Variants of a minibinder against a putative pre-16S rRNA nuclease

The target is a putative pre-16S rRNA nuclease from bacteria.

Target sequence: MVALALDIGEVRIGIAASDRSGRVAAPVKVLPAAEVEAVSRSFRTILEDYEPDILVCGLPRTLAGEEGPQAARVRDVARRVAEQTGIPIAFTDERLSSAEAKRILRAEGLSERKMRGKVDMIAASLFLQSWLDARAERSGTADGRPCPSLHERTDRGERIP

Starting binder sequence: SKEAERLFDLFLEMMGKIFAGTMSPKEFEEKMKRMRKFLKGPYGKFAEILMKRLEEVFRKLRQ

Predicted complex (target, then binder):
Amino acid sequence: MVALALDIGEVRIGIAASDRSGRVAAPVKVLPAAEVEAVSRSFRTILEDYEPDILVCGLPRTLAGEEGPQAARVRDVARRVAEQTGIPIAFTDERLSSAEAKRILRAEGLSERKMRGKVDMIAASLFLQSWLDARAERSGTADGRPCPSLHERTDRGERIP
Amino acid sequence: SKEAERLFDLFLEMMGKIFAGTMSPKEFEEKMKRMRKFLKGPYGKFAEILMKRLEEVFRKLRQ
């Protein structure tokens, strides 16, 4: 099972992918948000290269832990991408993994445009890894390998209102 | 922030090789040694995060 993560921002979207066994996540690329939203050639090339079975999107939450306008925008973008690609989408909380990486970079003064793209794809890999780890624990694989007989895992996290 | 760019570029290079299965244990240790040089620089906390991630990924994909 291959998962592709989208760290959806207003200007840029960070992209990460799992390995073919769905065990580890790696950063892939950052694209302008408009190109992902329109499923332009740049994004289509990534979809063709990785052939993901699921898209994983991080949901930002307020400091109070609630979904705000940013989460609503993420859900809207994800819905449009799913409609255009036919790929199912799962949502995951990004507060602990990707938000921490972004916070540390800003505290260390890494806010340059060039560096923000690299941060976005690393952030995508962090929350994708958390999602993969949680999924593996629920599948009950003791040896850490995906179990083929559980390929229709129901923990897709589809929260379509 | 040329130092930050070098740190990110090294991290991304290592992740790509590990993901592709072309990173030997010897090459991994050599490149991790280069990563460790960033720990005493201005981006040390971020280097720690990246290094922990590299170790986890390399370990998982070797199983």

All structures and effects on binding here are computed, so they are presumably reasonable guesses and not measurements.

1. In the starting design, our first incumbent, Ala4 touches target Leu110. Binder Lys60 rests on target Val24, forms a salt bridge with Asp133 and hydrogen-bonds through its backbone to Arg23. Would a mutant carrying p.Ala4Tyr and p.Lys60His improve binding? Prediction: No, it is a lateral change, and the incumbent stays. Tyr4 reaches target Glu108, Leu110 and Met115. His60 loses the salt bridge but hydrogen-bonds to target Ser21 and touches Arg23 and Val24. Gains and losses may cancel.

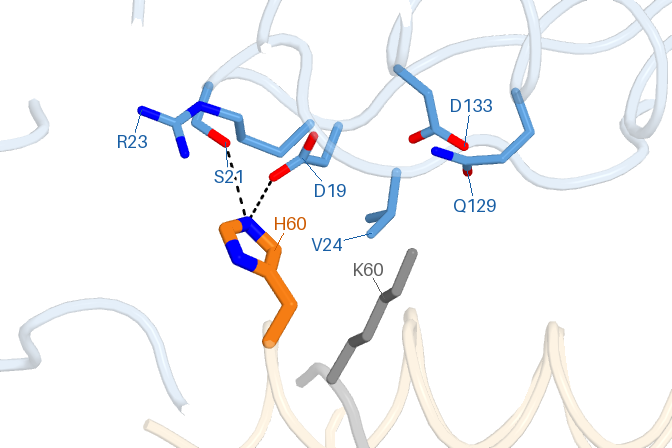
The edit p.Lys60His near target Ser21, Arg23, Val24 and Asp133, with the old side chain gray, the new one orange and target residues blue. Only one of the repeated predictions is pictured each time, with dashes for its possible hydrogen bonds; the text goes by what most predictions agree on, which may be fewer bonds.

2. Binder Phe19, on the first helix, lies against target Asp19, Val24 and Ala26. Is binding preserved, improved or reduced following p.Phe19Met? Prediction: Greatly improved, and this mutant becomes the incumbent. Met19 touches the same three residues, while binder Phe8 shifts from target Met115 to Met121. A flexible side chain may fit this patch more easily, but the contacts do not explain so large a gain.

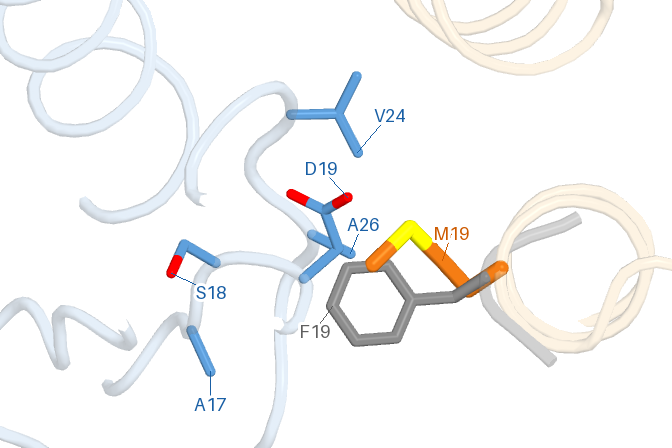
The edit p.Phe19Met beside target Asp19, Val24 and Ala26.

3. On the binder's third helix, Lys45 touches target Ile104 and makes a backbone hydrogen bond to Glu108, while binder Glu56 sits near the like-charged target Asp133. Do p.Lys45Met and p.Glu56Arg push affinity up or down? Prediction: Sharply down, so neither is kept. Arg56 forms a salt bridge with Asp133, but Met45 only grazes Ile104, and binder Phe46 loses target Ile122. The new charge pair apparently cannot offset the other changes, though neither edit can be blamed alone.

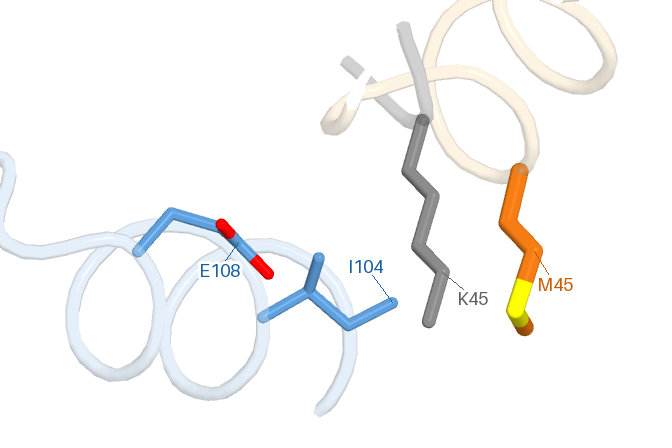
The edit p.Lys45Met beside target Ile104 and Glu108.

4. Binder Met15 covers Ala26 and Pro27 on a target strand, and Pro42, in a binder loop, brushes target Glu108. Do p.Met15Val and p.Pro42Tyr cost us anything in binding? Prediction: Yes, a great deal, and both are dropped. Val15 reaches only Ala26, Tyr42 finds no lasting partner, and binder Phe46 and Leu50 lose target Ile122. Valine's shorter reach and poorer fit in helices may contribute.

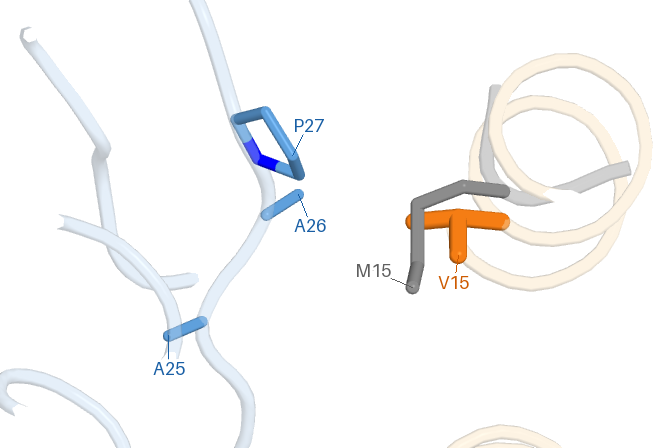
The edit p.Met15Val beside target Ala25, Ala26 and Pro27.

5. Binder Arg53, on the third helix, lies against target Leu126 and Gln129, hydrogen-bonding to Gln129 and the backbone of Ala25. Would swapping the incumbent for the p.Arg53His mutant improve binding? Prediction: Yes, an improvement, and it is carried forward. His53 gives up the hydrogen bond to Gln129 but keeps the other contacts. A compact ring may serve the same site with less flexibility to lose on binding.

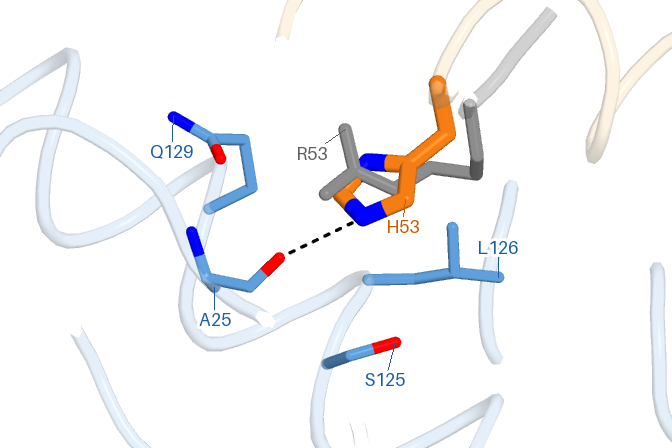
The edit p.Arg53His among target Ala25, Ser125, Leu126 and Gln129.

6. Binder Pro42 still makes only glancing contact with target Glu108. Is binding preserved, improved or reduced following p.Pro42His? Prediction: Preserved, and the incumbent stays. His42 rests against Glu108 and hydrogen-bonds to it. At the edge of an interface, such a bond probably gains little over bonding to water.

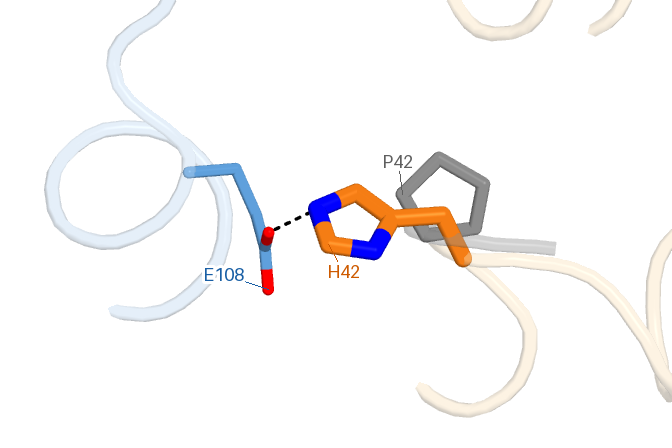
The edit p.Pro42His beside target Glu108.

7. Binder Leu12, on the first helix, contacts target Pro27, Lys118 and Met121. Does p.Leu12Val push affinity up or down? Prediction: Down, so the edit is set aside. Val12 retains only Met121, which suggests it is too short to span the gap between the target's strand and helix.

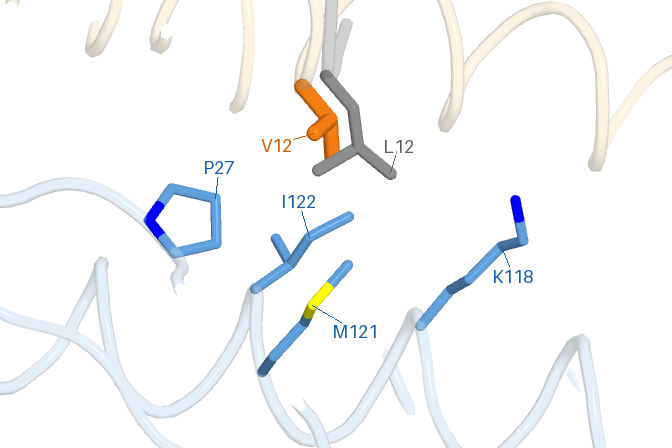
The edit p.Leu12Val among target Pro27, Lys118, Met121 and Ile122.

8. Leu61, near the binder's C-terminus, leans on target Val24. Does p.Leu61His cost us anything in binding? Prediction: Yes, binding weakens, and leucine stays. His61 still touches Val24, but binder Lys60 no longer does. A polar ring is probably a poorer partner than leucine for this nonpolar side chain.

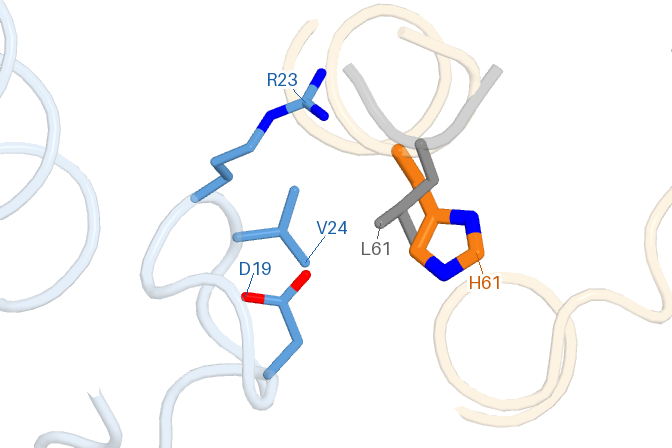
The edit p.Leu61His near target Asp19, Arg23 and Val24.

9. Binder Leu12 touches target Pro27, Lys118 and Met121, and binder Met19 touches target Asp19, Val24 and Ala26. Would a mutant with p.Leu12Met and p.Met19Phe bind better than the incumbent? Prediction: No, it is a lateral change and is not adopted. Met12 keeps only Pro27, while Phe19 adds target Ala25. Given mutant 2, restoring phenylalanine might have been costly. Its effect may depend on binder Met12 or His53, but the contacts do not settle this.

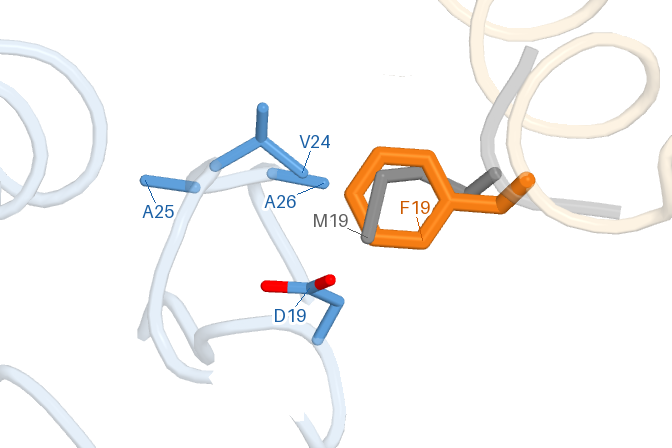
The edit p.Met19Phe beside target Asp19, Val24, Ala25 and Ala26.

10. Binder Leu12 has the same three partners, and Phe46, on the third helix, sits against target Ala101 and Leu105. Is binding preserved, improved or reduced following p.Leu12Phe and p.Phe46Ile? Prediction: Improved, giving a new incumbent. Phe12 keeps target Pro27, Lys118 and Met121 and adds Ile122. Ile46 meets target Leu105, Glu108 and Leu110, and binder Leu50 regains Ile122. Fuller nonpolar packing is a likely reason, although the credit belongs to the pair.

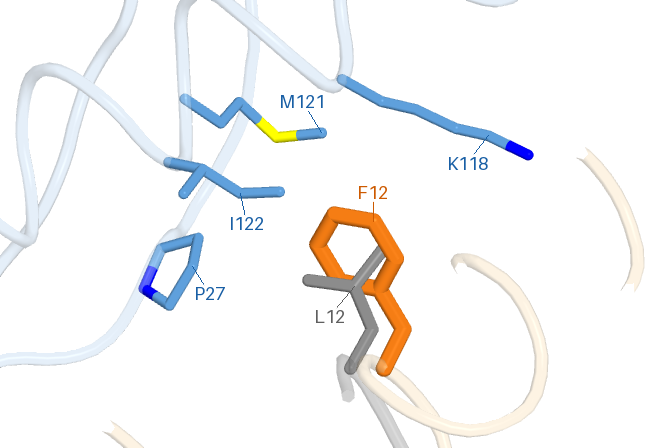
The edit p.Leu12Phe among target Pro27, Lys118, Met121 and Ile122.

11. Binder Phe12 spans target Pro27, Lys118, Met121 and Ile122, and binder Leu50 also touches Ile122. Do p.Phe12Val and p.Leu50Lys push affinity up or down? Prediction: Far down, and the incumbent stands. The mutant cannot be placed reliably on the target, so its contacts are unknown. Valine was already unfavorable in mutant 7, and lysine would probably bring an unpaired charge into a nonpolar patch.

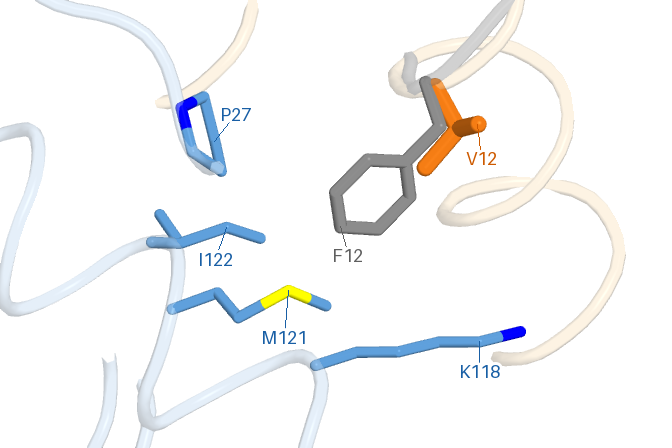
The edit p.Phe12Val, laid onto the earlier design's pose, near target Pro27, Lys118, Met121 and Ile122.

12. Binder His53 now hydrogen-bonds to target Ser125 and the Ala25 backbone while touching Leu126 and Gln129. Binder Val57 rests on target Val24. Do p.His53Met and p.Val57Glu cost us anything in binding? Prediction: Yes, the loss is large, and neither is kept. No trustworthy bound arrangement emerges. Methionine cannot replace histidine's hydrogen bonds, and glutamate would put a charge against Val24, so either or both could be responsible.

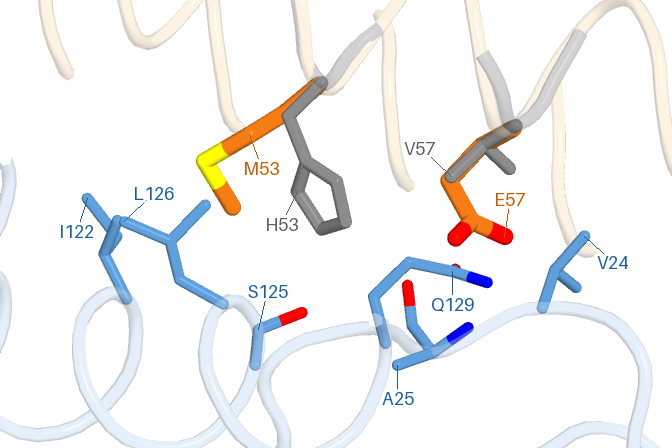
The edits p.His53Met and p.Val57Glu, laid onto the earlier design's pose, near target Val24, Ala25, Ser125 and Gln129.

13. Ser1, at the binder's N-terminus, just brushes target Glu112. Would swapping the incumbent for the p.Ser1Asp mutant improve binding? Prediction: No, it makes little difference, and serine stays. Asp1 is equally loosely engaged with Glu112, probably too loosely for the like charges to matter.

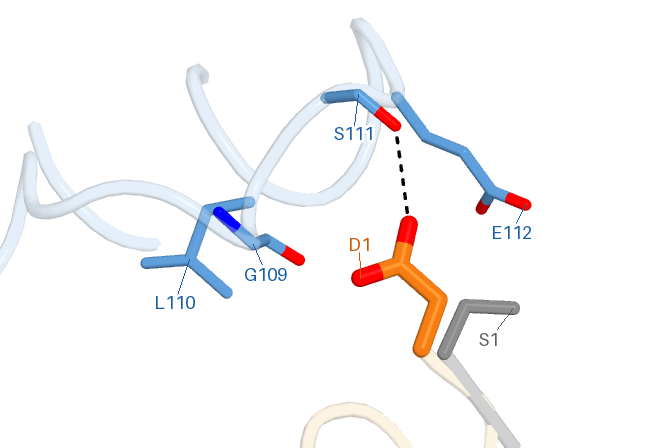
The edit p.Ser1Asp near target Leu110, Ser111 and Glu112.

14. Binder Lys60 has its backbone hydrogen bond to target Arg23, its contact with Val24 and its salt bridge to Asp133. Binder Gln63 grazes Arg23. Is binding preserved, improved or reduced following p.Lys60Tyr and p.Gln63Asp? Prediction: Greatly reduced, so both are dropped. Tyr60 touches Arg23 and Val24 without either polar link, and Asp63 has no stable contact. Losing those links may hurt, but mutant 1 lost them at no net cost, so compensation there or the added negative charge here may also matter.

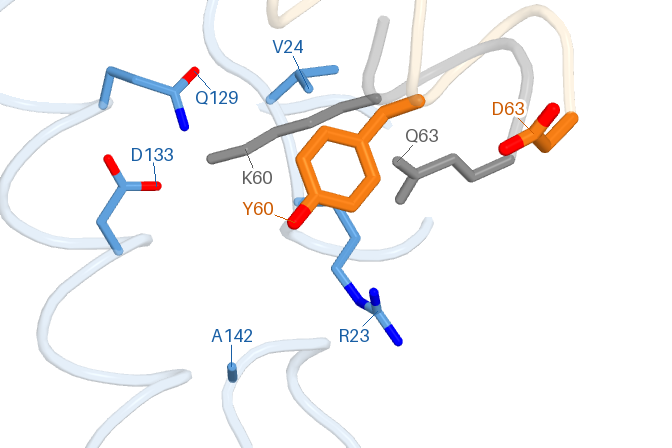
The edits p.Lys60Tyr and p.Gln63Asp with target Arg23, Val24 and Asp133.

15. Binder Ser1 scarcely reaches target Glu112, and binder Lys45 lies on target Ile104. Do p.Ser1His and p.Lys45Met push affinity up or down? Prediction: Down, and the incumbent stays. His1 settles against Glu112 and Met45 keeps Ile104, so the contacts do not explain the loss. Both mutants carrying Met45 fare worse, hinting that a positive charge near target Glu108 helps, but neither isolates that edit.

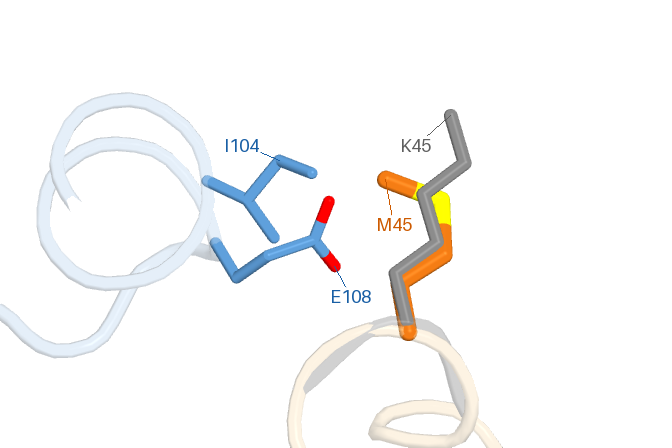
The edit p.Lys45Met near target Ile104 and Glu108.

16. Binder Leu50, on the third helix, contacts target Ile122. Does p.Leu50Val cost us anything in binding? Prediction: No, binding holds, though the incumbent is not replaced. Val50 still reaches Ile122, while binder Phe8 and Ile46 lose target Leu110. A smaller nonpolar side chain seems sufficient here.

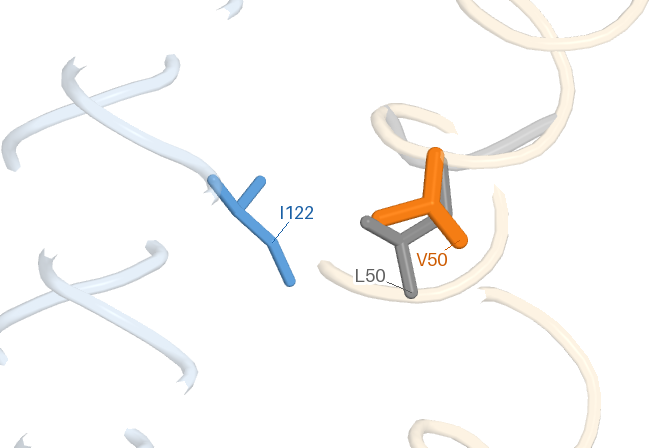
The edit p.Leu50Val beside target Ile122.

17. Binder Lys60 still engages target Arg23, Val24 and Asp133. Would swapping the incumbent for the p.Lys60Arg mutant improve binding? Prediction: No, it is a setback, and lysine stays. Arg60 keeps all of these interactions and adds a hydrogen bond to the Arg23 backbone, while binder Glu56 loses target Gln129. The bulkier group may disturb its neighbors, but the contacts give no clear cause.

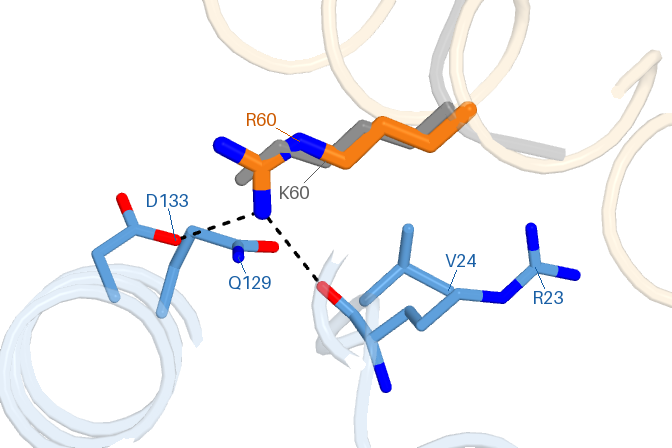
The edit p.Lys60Arg among target Arg23, Val24, Gln129 and Asp133.

The best design overall is mutant 10, which carries p.Leu12Phe, p.Phe19Met, p.Phe46Ile and p.Arg53His and is predicted to bind far better than the start.

Final binder sequence: SKEAERLFDLFFEMMGKIMAGTMSPKEFEEKMKRMRKFLKGPYGKIAEILMKHLEEVFRKLRQ

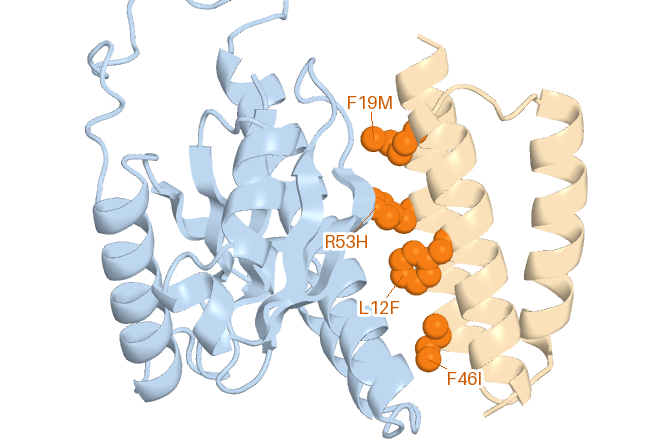
The whole final complex, with the target pale blue, the binder pale orange and the side chains that differ from the start as orange spheres.

The predictions favor a binder with a broad nonpolar face. On its first helix, Phe8, Phe11 and Phe12 gather around target Ile122, and Met15 and Met19 cover target Val24, Ala26 and Pro27 between them. Position 12 appears to need at least leucine's reach. Methionine is favored at 19, though its advantage over phenylalanine seems to depend on the other residues. On the third helix, aliphatic side chains at 46, 49 and 50 meet target Leu105, Ile104 and Ile122 respectively, with either leucine or valine serving at 50. Those at 57 and 61 rest on target Val24.

Among polar residues, the predictions favor binder His53 by target Ala25 and Ser125, lysine over arginine at 60 opposite target Asp133, and, less certainly, lysine at 45. Single edits at binder positions 1 and 42 change little. The predictions argue against valine at 12 and histidine at 61 and, on the evidence of paired edits only, against shortening Met15, removing the hydrogen bonds at 53 or placing a charge at 50 or 57.